The target is the chi subunit of DNA polymerase III.

Target sequence: MTEVLFYHLQRQPLEAVLPTLVEKSLERGWRVAIESPERERLAALDDHLWTYREESFLPHGTEADPDASSQPVVLTTSPDNPNDASVRFLVDGATLSVEAARYDRIVVLFDGNDDEALAEARGQWRVAREQGFDVTYWQQDERGRWQKKA

Starting minibinder sequence: NSSESKRELLIRIYQELLKMYQKDFLPIIKNEKDKEKIKELKKKYHKAAKQLLREASNEPGEDKEAMINKLKKKMEKFLKKLEKEIEKENQ

Computed backbone of the complex, before any changes:
Amino acid sequence: MTEVLFYHLQRQPLEAVLPTLVEKSLERGWRVAIESPERERLAALDDHLWTYREESFLPHGTEADPDASSQPVVLTTSPDNPNDASVRFLVDGATLSVEAARYDRIVVLFDGNDDEALAEARGQWRVAREQGFDVTYWQQDERGRWQKKA
Amino acid sequence: NSSESKRELLIRIYQELLKMYQKDFLPIIKNEKDKEKIKELKKKYHKAAKQLLREASNEPGEDKEAMINKLKKKMEKFLKKLEKEIEKENQ
Repeated sequence: MTEVLFYHLQRQPLEAVLPTLVEKSLERGWRVAIESPERERLAALDDHLWTYREESFLPHGTEADPDASSQPVVLTTSPDNPNDASVRFLVDGATLSVEAARYDRIVVLFDGNDDEALAEARGQWRVAREQGFDVTYWQQDERGRWQKKA
Repeated sequence: NSSESKRELLIRIYQELLKMYQKDFLPIIKNEKDKEKIKELKKKYHKAAKQLLREASNEPGEDKEAMINKLKKKMEKFLKKLEKEIEKENQ
């Protein structure tokens, strides 16, 4: 059964949170796809994943790479699954696709300080619950620790 | 199941490449002060690592330990070559 996790970004931007979650997925041996529908945002995330922390190692590519199908992490602007990922990150307003049930885990990260993004995330939350997925909702406490709220 | 065995191999190779990144690669570049050069060198390591992970995923392995050791030796050669290039540029 697909797990759908909603991460309410409030205290930290996407760039501070996303790399750590992807690292944890890699440590579990999962293949990861990251979907952002905006090309410029995807390029910025790609560069950030190379440089976000000196000690970190996060091998990745984009959907444009000729070997995308063999990459452990692939960034994409479309709902396709170019590397046969089992974990999919939906960022920058990307939404659940009709293929959502094919993933083991879907992680939705949204800007909780943007009223429109929040409303869209609530809509996606309802869709995921109606489709029978195992849905959880996460926010950071005052110390920056992720707490399950629902 | 052969899919699960391949996943376990890839996890182990990823962990070895992470260890080599932290223990062998980072010390090689620790004294580099040019931020754009540091970024370039990190990308070279990641590219080499991605190619080794691809090689492991495509090769029918007879012995997981032999495959892991082969890939570690390939990365060791890469790092020695990289270190010599950096030393020449700094002299």

Every structure and every effect on binding described here comes from computation, and none has been measured.

What does L18->F do in the binder's first helix, where the leucine rests against target F57? Predicted binding is weaker, and the starting design remains the baseline. The variant cannot be placed reliably on the target, so its contacts are unknown. One possibility is that a rigid ring fits poorly in the space beside F57.

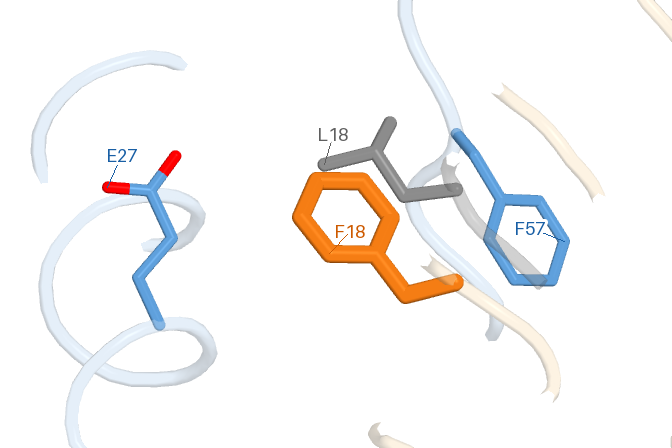
L18->F is shown near target E27 and F57, with the old side chain gray, the new one orange and target residues blue. Dashes in these pictures mark polar contacts in a single prediction; the discussion ignores those that don't recur across predictions.

How does the design take K43->L, which replaces a second-helix lysine lying against target W50? The modelled interface deteriorates, and the mutation is dropped. No dependable pose emerges to explain why. Leucine might seem a natural partner for tryptophan, but lysine offers both a hydrocarbon stem and a charged tip, which may be better suited to a surface that includes target D47.

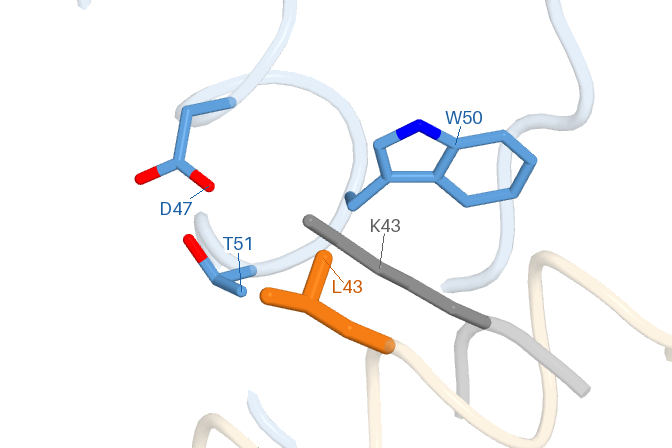
K43->L is shown with target D47, W50 and T51.

What if R7->E accompanies L18->F? Binder R7 hydrogen-bonds to the backbone of target R28 and G29, while L18 touches target F57. Predicted affinity decreases, so neither mutation is kept. The variant's placement is uncertain. Glutamate cannot donate arginine's hydrogen bonds, but L18->F is already unfavorable alone, so the cost of R7->E cannot be separated out.

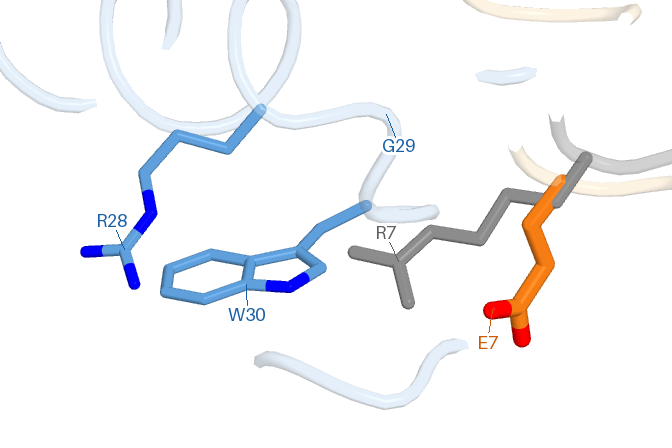
R7->E appears beside target R28, G29 and W30.

What comes of pairing L18->V with K42->E? Binder L18 sits against target F57, and K42 only grazes target W50, R53 and E54. The pair gives weaker predicted binding, and the baseline stands. With no trustworthy pose, the reasons are conjecture: valine may be too short to reach F57, and glutamate may be repelled by E54.

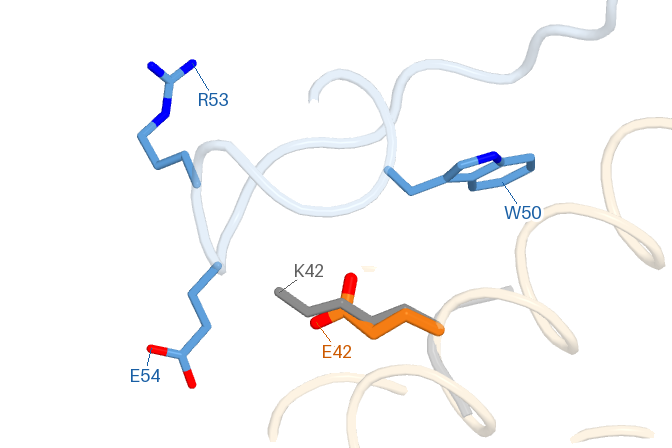
K42->E is shown with target W50, R53 and E54, the variant laid onto the earlier design's pose.

How do L26->R, K39->Y and L53->M fare together? Binder L26 touches target E54 and E55, K39 touches target T51, and L53 touches target P59. The modelled interface deteriorates, and all three are discarded. Arginine near two glutamates looks attractive, but the variant settles into no convincing pose, and the loss cannot be assigned to any one mutation.

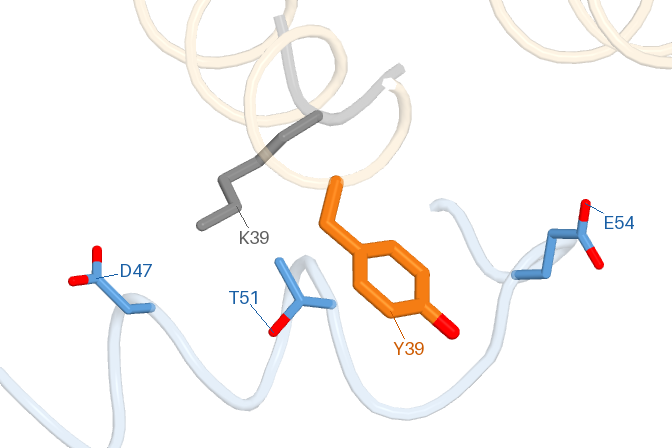
K39->Y is drawn with target D47, T51 and E54.

Does S57->D matter, given that this second-helix serine has no lasting contact with the target? Predicted affinity increases, and the variant becomes the baseline. The aspartate forms a salt bridge with target R31, and this new charge pair probably accounts for the gain. Elsewhere, binder K42 gains a hydrogen bond to the backbone of target E54, binder R7 loses its bond to target R28, and binder L26 leaves E54.

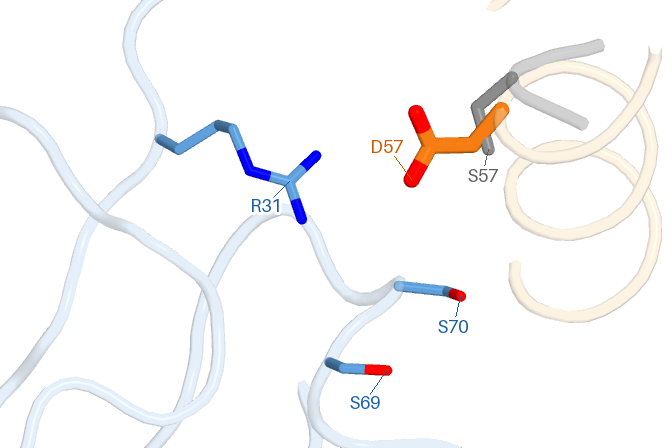
S57->D is shown with target R31, S69 and S70.

What happens when L17->T and Q22->A shrink two first-helix side chains? L17 leans on target F57, whereas Q22 just brushes target E55. Predicted binding is weaker, so the baseline is unchanged. Neither replacement keeps a steady contact with the target. The likelier cost is the loss of hydrophobic cover for F57, although this round does not separate the two mutations.

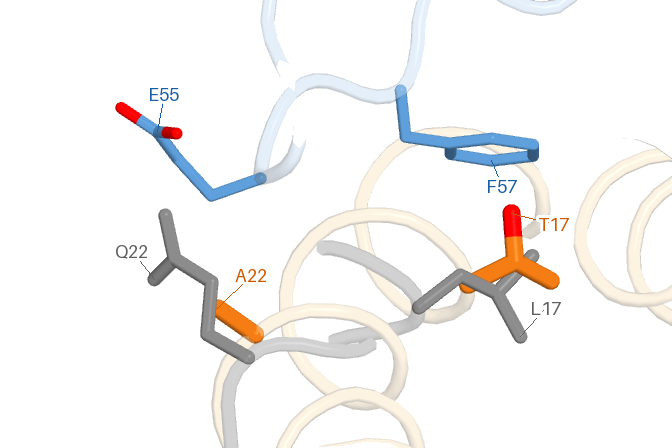
L17->T and Q22->A appear with target E55 and F57.

What is the effect of K42->N? In the current baseline, this binder lysine hydrogen-bonds to the backbone of target W50, R53 and E54. The modelled interface deteriorates sharply, and lysine stays. The variant has no reliable pose. A long, flexible lysine can bring its amino group to several backbone carbonyls, and asparagine, shorter and uncharged, probably cannot do the same.

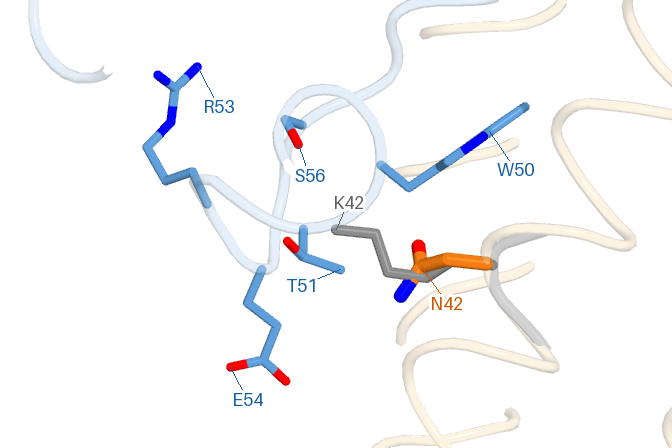
K42->N is shown with target W50, T51, R53, E54 and S56, the variant laid onto the earlier design's pose.

How does L18->F behave with binder D57 in place? The leucine still contacts target F57. Predicted affinity again decreases, and the mutation is set aside. This time a pose is available, with the new ring against F57. Binder L10 and Y14 gain contacts with target S70 and P72, but binder Y21 leaves target E55, and binder R7 approaches the like-charged target R31. The bulkier ring may be unsettling its neighbors.

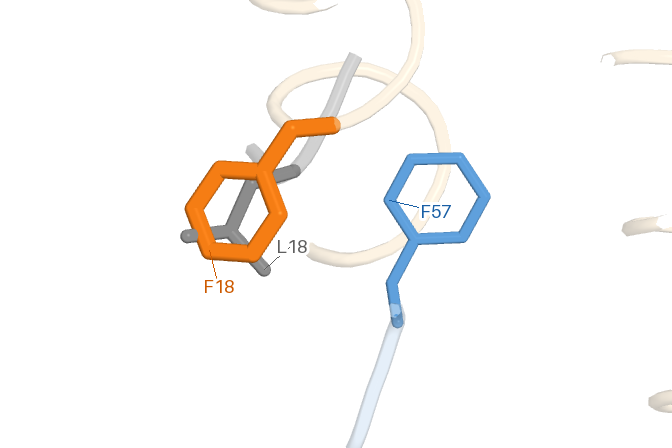
L18->F is drawn beside target F57.

What follows when I11->N and L18->K make two hydrophobic binder positions polar? I11 lies against target G29, and L18 against target F57. The modelled interface improves, and both mutations enter the baseline. N11 keeps the G29 contact, while K18 still touches F57 and adds a salt bridge to target E27. Binder R7 pairs with target D84 and binder Q15 bonds to the backbone of target L26, though binder K39 and K43 lose target D47 and W50. Lysine plausibly suits position 18 because its stem covers the ring while its tip reaches the acid, but its share of the gain is not isolated.

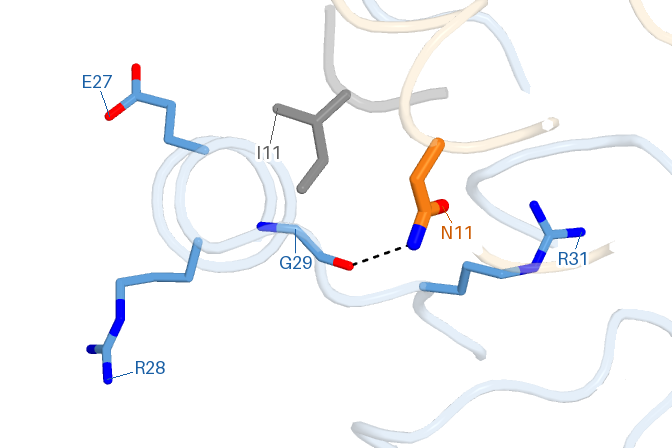
I11->N is shown with target E27, R28, G29 and R31.

Where does Y21->L lead? The binder's tyrosine lies along target E55, S56 and F57 and hydrogen-bonds to the S56 backbone. Predicted binding is stronger, making this the new baseline. Leucine only skims target residues E54 to F57, and the whole pose shifts. Binder R7 trades its salt bridge with target D84 for contacts with target S69 and S70, while binder Y14 and Q15 let go of target L26. These contacts do not readily explain the gain.

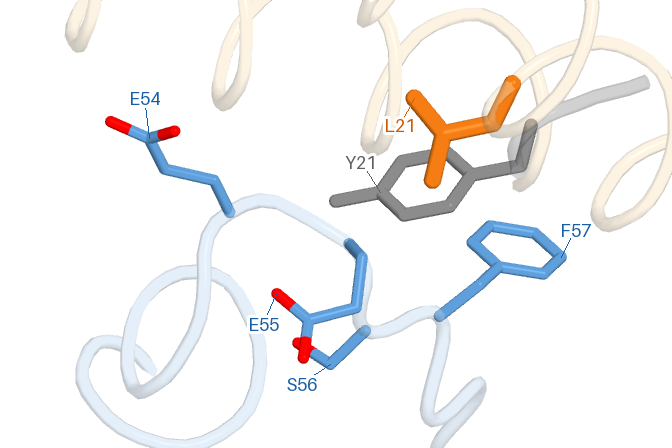
Y21->L is shown with target E54, E55, S56 and F57, the old binder laid onto the new pose.

What do K39->F and E62->K do together? In this baseline, binder K39 forms a salt bridge with target D47 and touches target T51, while E62 sits in a binder loop with no regular target partner. Predicted affinity decreases, and neither is retained. F39 lies against target W50 and T51, and K62 remains unengaged. The aromatic contact may not repay the lost salt bridge, though the loop's charge reversal could also contribute.

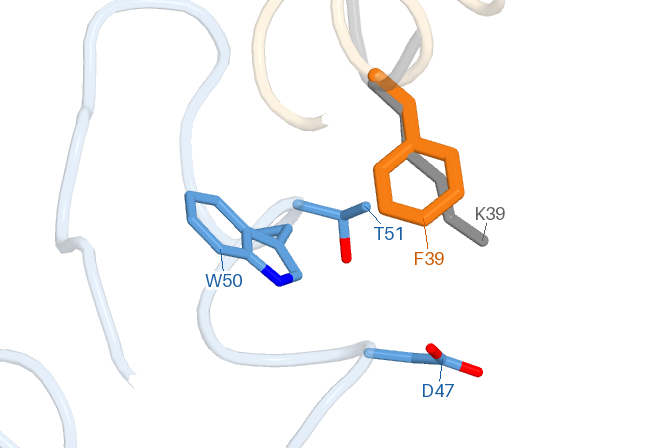
K39->F appears with target D47, W50 and T51.

How does the baseline respond to L21->Y, K39->F and H46->M? Binder L21 skims the target's E54 to F57 loop, and K39 contacts target D47 and T51. H46 rests on target W50 and P59 and hydrogen-bonds to target Q71 and the H60 backbone. Predicted binding is much weaker, and the set is rejected. Y21 bonds to the E54 backbone, F39 touches T51 and E54, and M46 contacts W50, F57 and P59. Meanwhile, binder I38 and K42 lose their contacts with E54. F39 may intrude on them as well as forfeiting the salt bridge, but this round alone cannot assign blame.

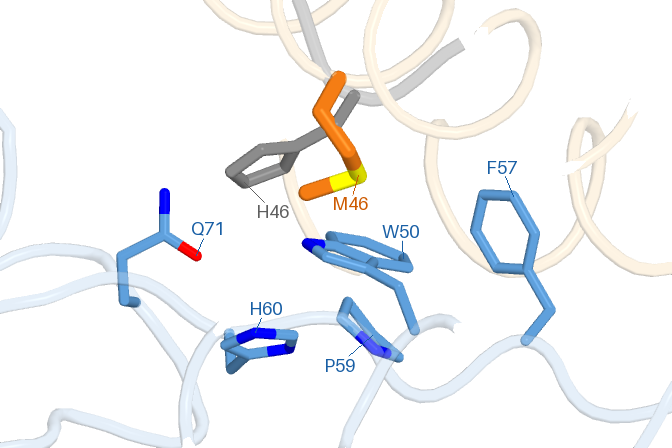
H46->M is shown with target W50, F57, P59, H60 and Q71.

What about R7->V, L26->I and L53->D? Binder R7 lies against target R31 and S70 and hydrogen-bonds to the backbone of target S69 and N83. Binder L26 touches target E54 and E55, and L53 hardly reaches S70. The modelled interface deteriorates, leaving the baseline as it is. None of the new side chains holds a steady target contact. Losing the old contacts apparently outweighs both the relief of repulsion near R31 and new packing of binder L17 and L21 against target F57.

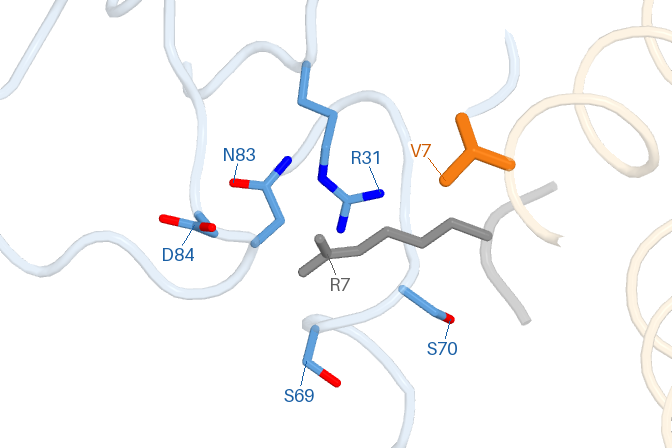
R7->V is drawn with target R31, S69, S70, N83 and D84.

What results from Q22->R, K43->H and H46->L? Binder Q22 hydrogen-bonds to the backbone of target E55, and K43 touches target W50. H46 contacts target W50 and P59 and bonds to target H60 and Q71. Predicted affinity decreases steeply, and none is carried forward. R22 touches E55 without the hydrogen bond, H43 stays on W50, and L46 meets target W50, F57 and P59. Binder Y14 exchanges a hydrogen bond with Q71 for one to the F57 backbone. The net loss of polar contacts may matter, but no single mutation can be blamed.

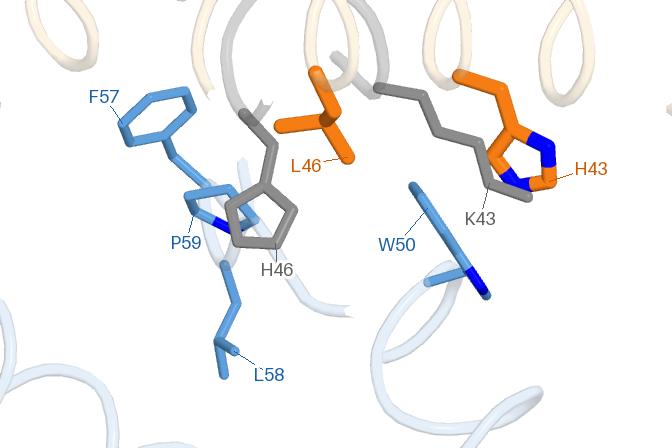
H46->L and K43->H are shown with target W50, F57, L58 and P59, the old binder laid onto the new pose.

What happens when Q15->F joins L21->Y and H46->M? Binder Q15 has no stable partner in this baseline, L21 skims the target's E54 to F57 loop, and H46 engages target W50, P59, H60 and Q71. The modelled interface improves, and all three are kept. F15 lies against target E27, while Y21 bonds to the E54 backbone and touches target E55 and F57. M46 gives up histidine's hydrogen bonds and nestles among target W50, F57, L58 and P59, a hydrophobic patch that plausibly suits flexible methionine. Binder L17 regains F57, K18 pairs again with E27, and the charge on binder R7 moves away from that of target R31. The same mutations at 21 and 46 fare badly alongside K39->F, so the difference probably lies in keeping K39, adding F15, or both.

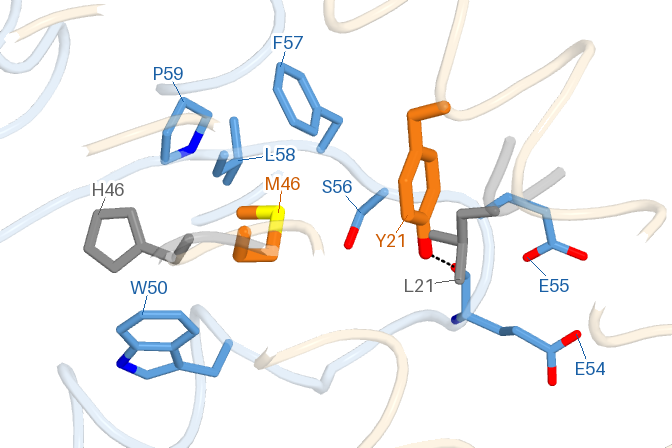
H46->M and L21->Y appear with target W50 and residues E54 through P59.

This variant is the best design overall, with much stronger predicted binding than the start and a confidently modelled interface. It carries I11->N, Q15->F, L18->K, H46->M and S57->D, with position 21 back to its original tyrosine.

Final sequence: NSSESKRELLNRIYFELKKMYQKDFLPIIKNEKDKEKIKELKKKYMKAAKQLLREADNEPGEDKEAMINKLKKKMEKFLKKLEKEIEKENQ

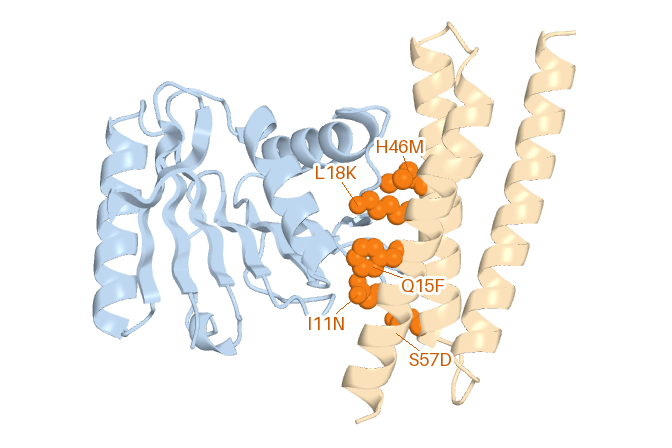
The whole final complex is shown with the target pale blue, the binder pale orange and the side chains that differ from the start as orange spheres.

The predictions favor a binder that surrounds target F57 and P59 with hydrophobic surface from both helices. Binder Y14, L17, Y21, Y45, M46, A49 and L53 supply it here, and Y14 and Y21 add hydrogen bonds to the target's backbone. Position 21 accepts leucine or tyrosine, depending on context. Position 18 appears best served by lysine, which reaches both target F57 and E27, with binder F15 also covering E27.

Around this core, the models favor well-placed polar side chains. Binder position 42 calls for a long, positive hydrogen-bond donor that reaches the target backbone at W50, R53 and S56. Binder K50 pairs with target D65 and D67, and binder R7 with target D84. Aspartate is preferred to serine at binder position 57, where it first pairs with target R31 and in the final model bonds to target S70.

The predictions argue most directly against phenylalanine at binder position 18, asparagine at 42 and leucine at 43. Combined mutations also caution against an aromatic ring at 39 and against shortening R7 or L17. Added hydrophobicity is no general route to higher predicted affinity on this target, whose exposed rings sit among acids and backbone carbonyls that seem well matched by lysine.